# Substitutions in a minibinder against a Terasakiella pusilla alpha/beta hydrolase

The target is an alpha/beta hydrolase from Terasakiella pusilla.

Target sequence: MRRFLTIPLLTFFLSGCQSAAFLIANMGNDPDVYVLEKDIAFGPGAHQKLDLYRVTTAVQAKGTLVFFYGGSWTSGSKDDYGFVASRFAKAGYNVVIPDYVKYPESRYPAFVEDAALATAWVSQQAGLLSGLVHLMGHSAGAHIGAMLVSDERYLKAVGLTPSFYQSFVGLAGPYDFVPKAERYKKIFGPPSRYPLMQASTFIDGSEPAMLLLYGAKDTLVAPSNVEKLSRAIKQKGGAVEVKQYDGLGHMTLVGALSESVPIKSTVAEDALAFMTKS

Starting binder: MSKKERKKLKKKLKKLIKKMEKLVKELKKLYKKNGGDWSPVERLFYFFVMPPMMKFLENNSDDFDDDELDDIIEKLKEMLELVEFFIEYKKKK

This is the structural model for those sequences.
């Protein structure tokens, strides 16, 4: 079997497992609590689209959550994460899930620049600003979210500041690591640029309050990422909380937000409590 | 990447494949007990696709380039977690 037949076949096999998991995660969504507006452009690029889940169960939402999904900066789609939106819409939050450009089409920092553009779009929607705006991300999306609020230059480039977000909730984020995998060296390199993708570099204590969540069974993102970022925030007098979940790993941490997967955890409740008190 | 780093990744790949094979055997046991509840997509990917894929990966690991090897290992770690979760989901039923 030659390489160009091997790689497509392998991609097909791996994609099937992920598709089944997302189908299950989305089976418990409650579309009665929101109206979904898909594929709203926040920029001129084909990938610069977002989905808006607007809460319908109250005249005024509690606030707005902007969620960035993971996928190693190379994959992922807003279309798979309705289960996140459904969970927080039931709690009274509008939810915005942007797409962002992927490697190899672009490299760091293009992903964070897309996040800033999506934030600018949110800032222009009066209906989304009746309450506070919160930021959440998983894995690569948590890295994007952390960089967005830690390096003020991204939001300033769109006429905003990190204080636009009341809080940040990160799920299993690779906040401060040294790229070792060949793909990550290409995304973030050369090595002289690595400090620019490490959120700890930019911490000055003025960032939105952060809740950093991770699973003890996570074999993809080391706990040192949370340890380094939280230490930097504390050293600068910022607000950070950290929680480890002993029974969860990298994927089950975000899967715990689904109402159709049988994961016993407090992940959603902990995130909501943090957002409410922030 | 170095030859040393590549050798470590190949060892990790073999460990992940063996772990997946164990989980596939557990899935077969669950299917025999209540397989009528499984969707065609679930059955196709977990039983007819994954065992040939695992054997292919084991037999061809020397042919992957550095990017492919890193990518496959990450995807297998994600898939292992999802398969473990799927097993727990099916045990609930």
């Amino acid at each position: 079997m030659r390489r160009f037949l091997t790689i497509p076949l392998l991609t097909f096999f791996l994609s099937g497992c992920q598709s089944a998991a997302f189908l299950i995660a989305n089976m418990g969504n409650d579309p009665d609590v929101y109206v979904l507006e898909k594929d709203i452009a926040f920029g001129p690029g084909a990938h610069q689209k977002l989905d808006l889940y607007r809460v319908t169960t109250a005249v005024q939402a509690k606030g707005t959550l902007v969620f960035f999904y993971g996928g190693s900066w190379t994959s992922g789609s807003k279309d798979d994460y309705g289960f996140v939106a459904s969970r927080f819409a039931k709690a009274g939050y509008n939810v915005v899930i942007p797409d962002y450009v992927k490697y190899p089409e672009s490299r760091y920092p293009a992903f964070v620049e897309d996040a800033a553009l999506a934030t600018a779009w949110v800032s222009q929607q009066a209906g989304l600003l009746s309450g506070l705006v919160h930021l959440m991300g998983h894995s690569a999306g948590a890295h994007i979210g952390a960089m967005l609020v830690s390096d003020e230059r991204y939001l300033k480039a769109v006429g905003l500041t990190p204080s636009f977000y009341q809080s940040f909730v990160g799920l299993a984020g690779p906040y401060d690591f040294v790229p070792k995998a060949e793909r990550y060296k290409k995304i973030f390199g050369p090595p002289s640029r690595y400090p620019l993708m490490q959120a700890s570099t930019f911490i000055d204590g003025s960032e939105p309050a952060m809740l950093l969540l991770y699973g003890a069974k996570d074999t993809l993102v080391a706990p040192s990422n949370v340890e380094k970022l939280s230490r930097a925030i504390k050293q600068k007098g910022g607000a950070v909380e950290v929680k480890q979940y002993d029974g969860l790993g990298h994927m089950t941490l975000v899967g715990a937000l689904s109402e159709s997967v049988p994961i016993k955890s407090t992940v959603a409740e902990d995130a909501l409590a943090f957002m409410t008190k922030s | 990447m170095s030859k040393k780093e590549r050798k470590k990744l190949k060892k990790k790949l073999k460990k992940l494949i063996k772990k997946m094979e164990k989980l596939v055997k557990e899935l077969k046991k669950l299917y025999k007990k209540n397989g009528g509840d499984w969707s065609p997509v679930e059955r196709l990917f977990y039983f007819f696709v994954m065992p040939p894929m695992m054997k292919f990966l084991e037999n061809n690991s020397d042919d992957f380039d550095d990017d492919e090897l890193d990518d496959i290992i990450e995807k297998l770690k994600e898939m292992l977690e999802l398969v473990e979760f799927f097993i727990e989901y099916k045990k609930k039923k």

Nothing here is measured in a lab: every structure and every effect on binding is a computed prediction.

## Ser61 to Lys and Asp70 to Glu

In the starting binder, the first parent, Ser61 makes no lasting target contact. Asp70 rests against the target's Ala181 and hydrogen-bonds to the backbone of its Glu182.

The pair is predicted to improve binding, and this mutant becomes the parent. Glu70 keeps the same partners and Lys61 finds none, so local contacts do not explain the gain. Elsewhere, binder Val41 and Phe48 settle against the target's Ile24, Phe13 and Cys17, which may help.

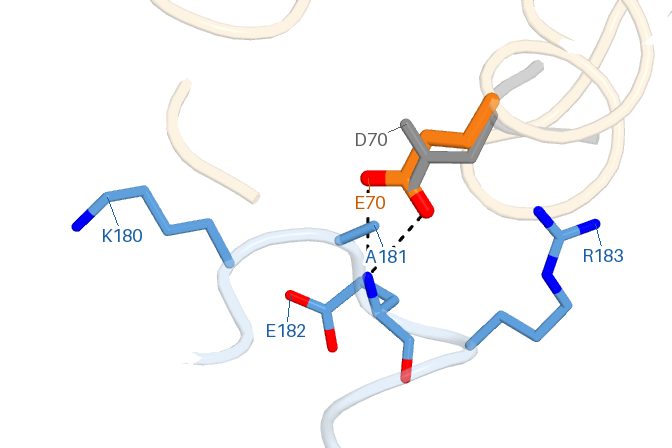
Asp70 to Glu beside target Lys180, Ala181, Glu182 and Arg183, with the old side chain gray, the new one orange and target residues blue. These views use one predicted model apiece and draw its polar contacts as dashes; the description keeps to bonds found in a majority of the models.

## Met53 to Ala and Glu68 to Arg

Binder Met53 lies against the target's Phe13, while Glu68 forms a salt bridge with target Arg3 and touches Ile7.

By the model, this mutant is less likely to bind, so the parent stays. Ala53 still reaches Phe13, but Arg68 loses the bridge and only grazes Ile7. Placing a positive charge near Arg3 is a plausible cost, though binder Phe48 also loses its contacts and neither substitution is tested alone.

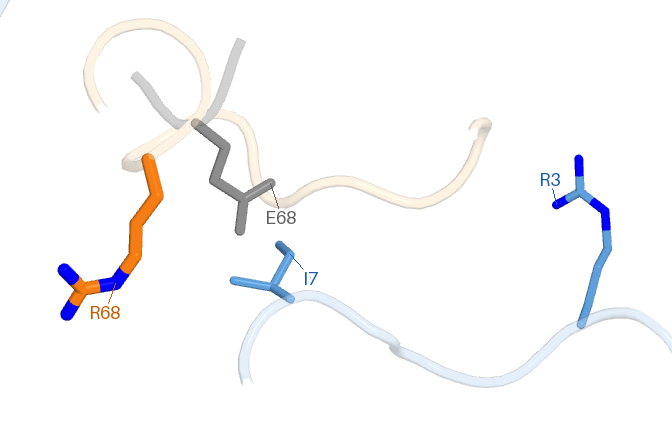
Glu68 to Arg with target Arg3 and Ile7.

## Phe64 to Leu and Glu78 to Phe

The parent's Phe64 touches target Leu10. Its Glu78 hydrogen-bonds to target Gln18 and lies against Leu220 and Met251.

Together the substitutions are predicted to impair binding and are dropped. Leu64 merely brushes the target's Arg3 and Ile7. Phe78 contacts Gln18 and Met251 but cannot make the hydrogen bond. Either the lost nonpolar contact or the lost polar one could be responsible.

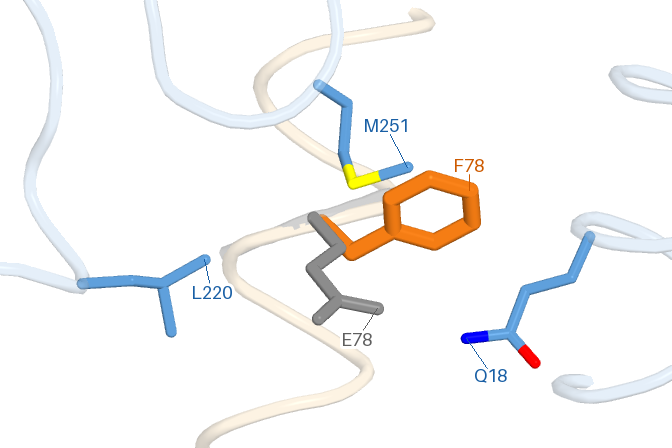
Glu78 to Phe with target Gln18, Leu220 and Met251.

## Leu82 to Tyr

Binder Leu82 makes only light contact with the target's Ala21 and Met251.

The mutant is far less likely to bind, by the model, and is discarded. Tyr82 touches more of the target, adding Leu14, Cys17 and Gln18, but the binder shifts and its Val41 and Phe45 lose contacts. The site probably cannot hold the ring without displacing the binder, so more contacts at one residue need not mean a better interface.

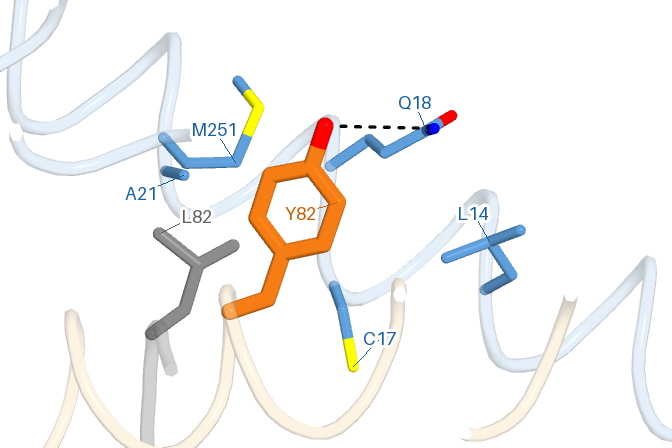
Leu82 to Tyr among target Leu14, Cys17, Gln18, Ala21 and Met251.

## Asp67 to Gln and Glu81 to Thr

Binder Asp67 forms a salt bridge with target Lys186. Glu81 nestles against the target's Gly249, His250, Met251 and Thr252, hydrogen-bonding to their backbone and to the Thr252 side chain.

This pair is predicted to impair binding severely, and the parent stands. The model cannot place the mutant reliably, leaving no new contacts to read. Both substitutions remove a negative charge, and threonine is probably too short to replace a carboxylate that gathers backbone hydrogen bonds.

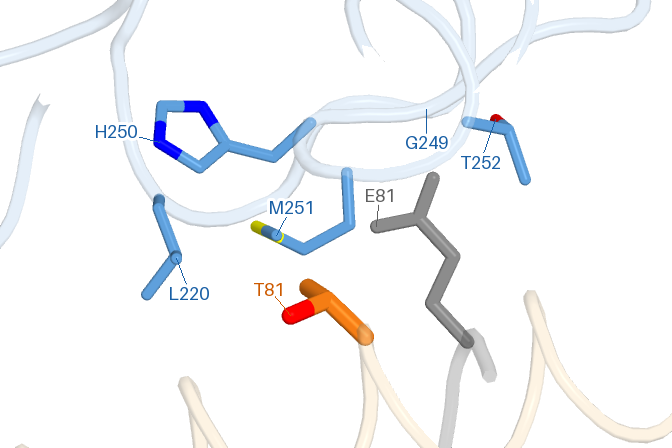
Glu81 to Thr with target Leu220, Gly249, His250, Met251 and Thr252.

## Asp67 to Glu

This substitution lengthens the binder acid that pairs with target Lys186.

The model makes this mutant more likely to bind, and Glu67 is carried forward. It keeps the salt bridge and now also lies against the target's Arg183 and Lys186. The extra methylene probably lets it nestle among these long basic side chains while preserving the charge match.

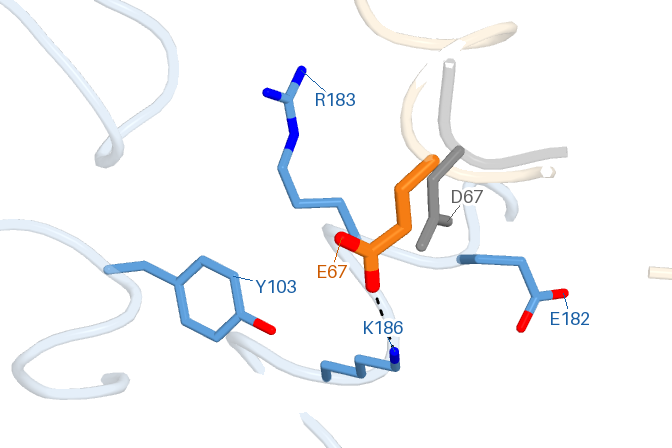
Asp67 to Glu with target Tyr103, Glu182, Arg183 and Lys186.

## Val49 to Pro and Asn60 to Tyr

Binder Val49, in a loop, grazes target Cys17. Asn60 hydrogen-bonds to the target's Arg2 and Thr6.

Binding is predicted to improve, and both substitutions join the parent. Pro49 still only grazes Cys17 and Tyr60 holds no lasting contact, so the benefit looks indirect. Binder Val41 and Phe45 gain contacts with target Ala20, Ala21 and Ile24. Proline may stiffen the loop and seat the preceding helix better, but its effect is not isolated.

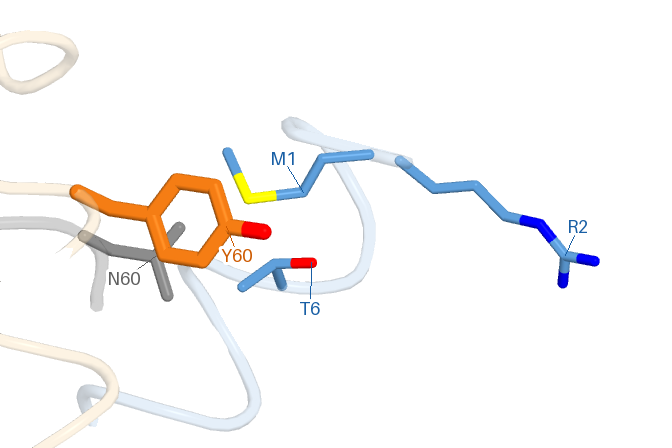
Asn60 to Tyr with target Met1, Arg2 and Thr6.

## Phe56 to Leu and Leu82 to Ile

In the new parent, Phe56 touches target Thr6 and Leu10, and Leu82 sits against target Cys17, Gln18 and Ala21.

The model rates this mutant less likely to bind, and it is set aside. Leu56 retains only Leu10. Ile82 keeps Ala21 but trades Cys17 and Gln18 for Met251. Isoleucine branches closer to the backbone than leucine and may fit less well, although the loss at position 56 could contribute.

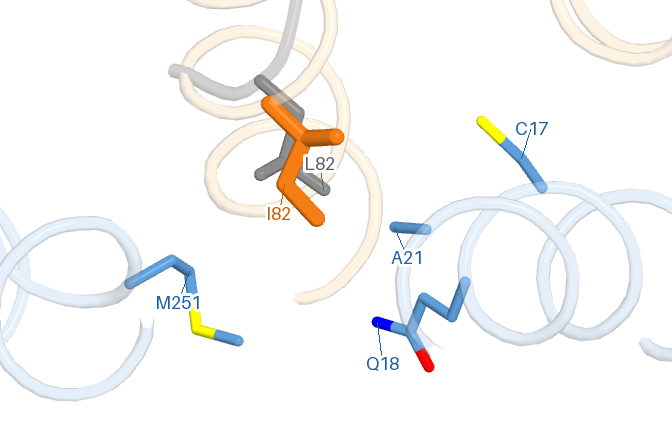
Leu82 to Ile with target Cys17, Gln18, Ala21 and Met251.

## Tyr46 to Ile and Glu81 to Asp

Binder Tyr46 has no persistent target partner, whereas Glu81 grips the target loop from Gly249 to Thr252.

The substitutions are predicted to impair binding, and neither is kept. Ile46 skims target Ile24. Asp81 preserves most of the hydrogen bonding but loses the bond to Gly249 and its close fit against His250 and Met251. The charge is unchanged, so shorter reach is a likely cost.

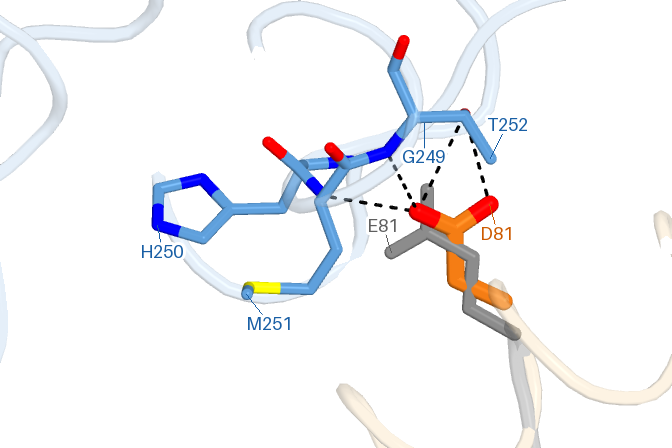
Glu81 to Asp with target Gly249, His250, Met251 and Thr252.

## Phe45 to Gly and Phe56 to Leu

Binder Phe45 covers the target's Cys17, Ala20, Ala21 and Ile24, and Phe56 meets target Thr6 and Leu10.

Predicted binding is about unchanged, and the parent is retained. Gly45 makes only glancing contact, but Leu56 now reaches target Leu9, Leu10 and Phe13, while binder Tyr46 moves onto Cys17 and Ala20. This rearrangement may offset the missing ring.

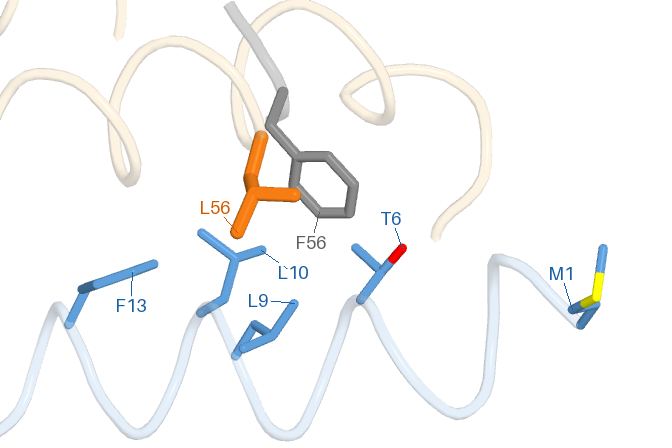
Phe56 to Leu with target Met1, Thr6, Leu9, Leu10 and Phe13.

## Phe45 to Gly

Here the binder loses only the ring that covers target Cys17, Ala20, Ala21 and Ile24.

This mutant is less likely to bind, by the model, and is not kept. Gly45 just skims target Gly16 and Cys17, and binder Val41 and Leu44 also lose contacts. Glycine offers no side chain to bury and tends to loosen a helix, either of which could matter. Comparison with the previous mutant suggests that Leu56 compensates in this background.

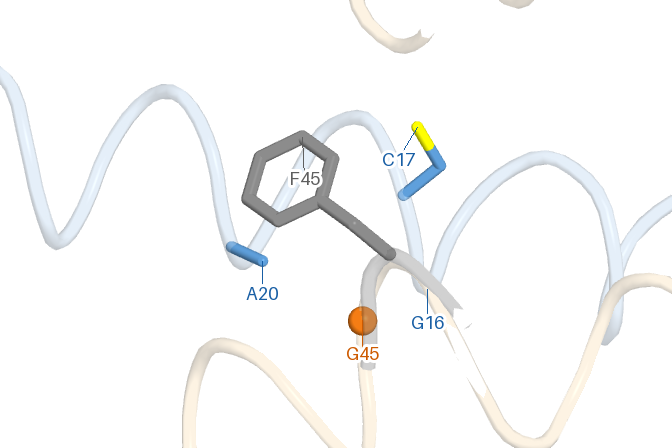
Phe45 to Gly with target Gly16, Cys17 and Ala20, the old binder overlaid on the new pose.

## Phe45 to Gly and Glu81 to Asp

The parent's Phe45 lies along the target helix around Ala20, and its Glu81 holds the target loop from Gly249 to Thr252.

The combination is predicted to impair binding greatly and is dropped. Gly45 again makes scant contact. Asp81 keeps hydrogen bonds to His250, Met251 and Thr252 but fits closely only against Gly249. The decline exceeds that of Gly45 alone, which supports a cost for shortening the acid.

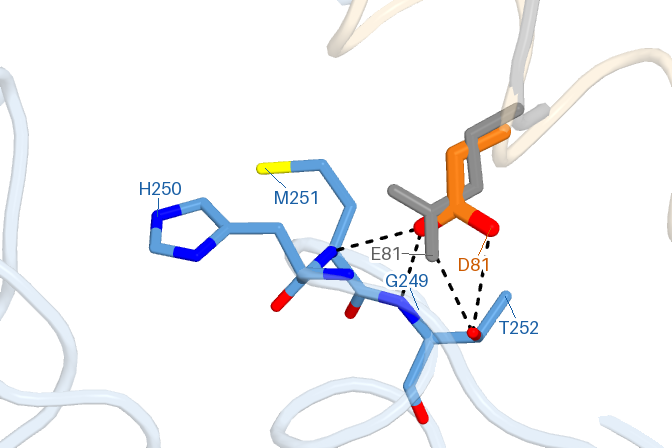
Glu81 to Asp beside target Gly249, His250, Met251 and Thr252.

## Glu78 to Tyr and Glu81 to Arg

Binder Glu78 rests against target Leu220 and Met251. A turn along the helix, Glu81 accepts hydrogen bonds from the target's backbone.

By the model, the mutant is much less likely to bind, so the parent remains. No reliable placement emerges. Arginine is bulky and donates hydrogen bonds where glutamate accepts them, so it probably suits this loop poorly. Tyr78 may add crowding.

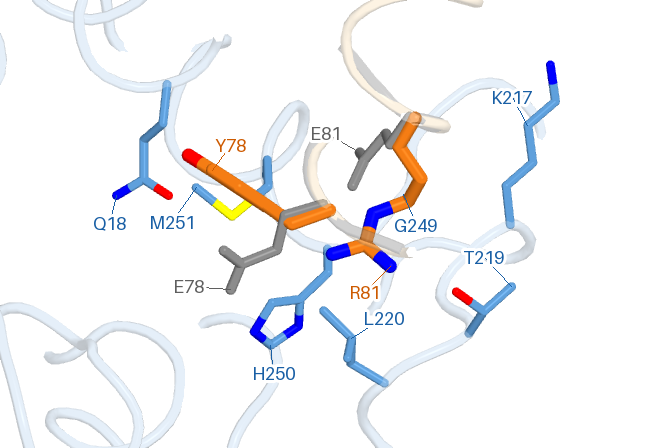
Glu81 to Arg and Glu78 to Tyr overlaid on the parent's pose, with target Gln18, Lys217, Thr219, Leu220, Gly249, His250 and Met251.

## Glu74 to Asp and Leu82 to Met

Binder Glu74 hydrogen-bonds to target Ser72 and Tyr184 and touches Leu220. Leu82 contacts target Cys17, Gln18 and Ala21.

These substitutions are predicted to impair binding and are left behind. Asp74 keeps Leu220 but exchanges its hydrogen bonds for a salt bridge with target Arg183, and Met82 loses Ala21. The new bridge apparently does not repay the losses, though the two effects cannot be separated.

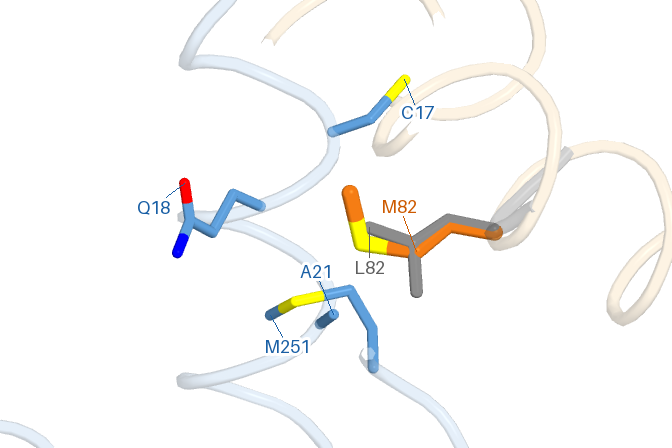
Leu82 to Met with target Cys17, Gln18, Ala21 and Met251.

## Phe45 to Leu and Phe48 to Leu

Both binder rings lie along one target helix, Phe45 from Cys17 to Ile24 and Phe48 against Phe12, Phe13, Gly16 and Cys17.

The model finds this mutant less likely to bind, and the phenylalanines stay. Leu45 touches only Ala20, and Leu48 keeps no stable contact. Small residues such as glycine and alanine leave a shallow surface, which broad rings probably cover better than leucine does.

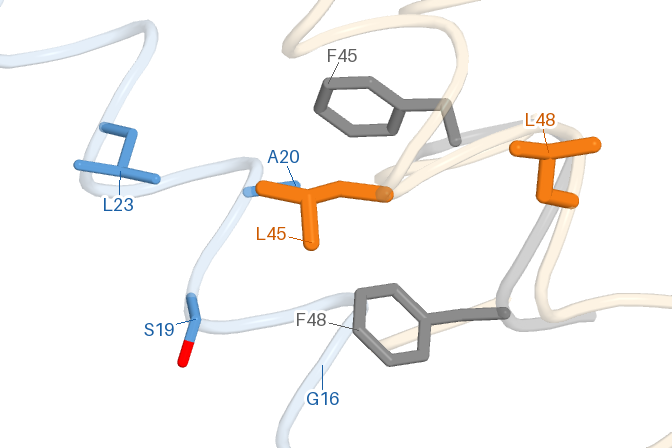
Phe45 to Leu and Phe48 to Leu with target Gly16, Ser19, Ala20 and Leu23, the old binder overlaid on the new pose.

## Leu44 to Phe and Leu82 to Gln

Binder Leu44 touches target Ala20, while Leu82 fits against target Cys17, Gln18 and Ala21.

The pair is predicted to impair binding sharply and is not adopted. Phe44 keeps Ala20 and adds Gly16, but Gln82 only brushes its neighbours. A polar amide in this largely nonpolar site is the likelier cause, although Phe44 is not tested alone.

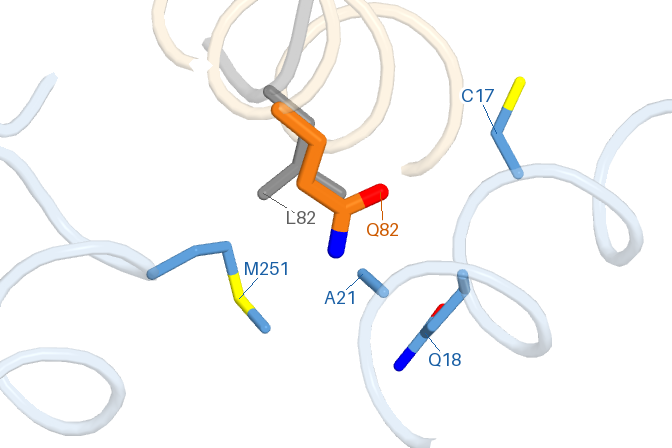
Leu82 to Gln with target Cys17, Gln18, Ala21 and Met251.

## The best design and what the target wants

The best design carries Val49 to Pro, Asn60 to Tyr, Ser61 to Lys, Asp67 to Glu and Asp70 to Glu. By the model, it is far more likely to bind than the starting binder, and its interface is predicted with confidence.

Final binder: MSKKERKKLKKKLKKLIKKMEKLVKELKKLYKKNGGDWSPVERLFYFFPMPPMMKFLENYKDDFDDEELEDIIEKLKEMLELVEFFIEYKKKK

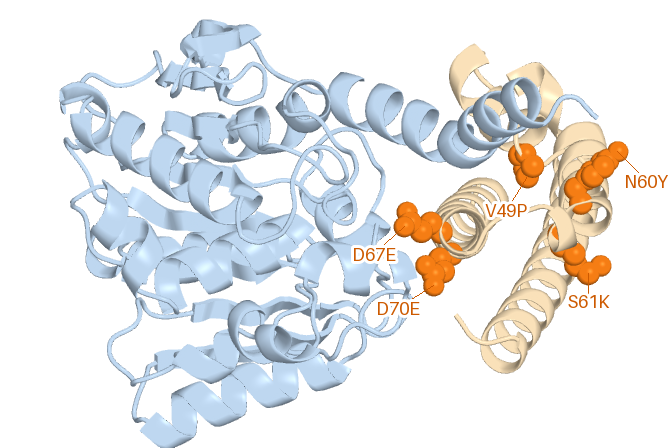
The whole final complex, with the target pale blue, the binder pale orange and side chains that differ from the start as orange spheres.

The predictions favor nonpolar cover along the target's N-terminal helix, with broad rings at binder positions 45 and 48, supported by Val41, Met53 and Phe64. Position 82 does best with leucine: every mutant carrying Tyr, Ile, Met or Gln there fares worse, though only Tyr is tested alone.

The polar sites favor acids with enough reach. Binder Glu81 holds the target loop from Gly249 to Thr252, Glu74 reaches target Ser72 and Tyr184, Glu67 pairs with target Lys186, and Glu68 with target Arg3. Of these, only the preference for Glu over Asp at position 67 is shown by a single substitution in the parent.

The predictions argue against shortening Glu74 or Glu81, removing or reversing these negative charges, placing rings at positions 78 or 82, and shrinking Phe45 or Phe48 without compensation nearby. They also favor keeping Pro49 with Tyr60 and Lys61 with Glu70, pairs whose benefit their own contacts do not explain.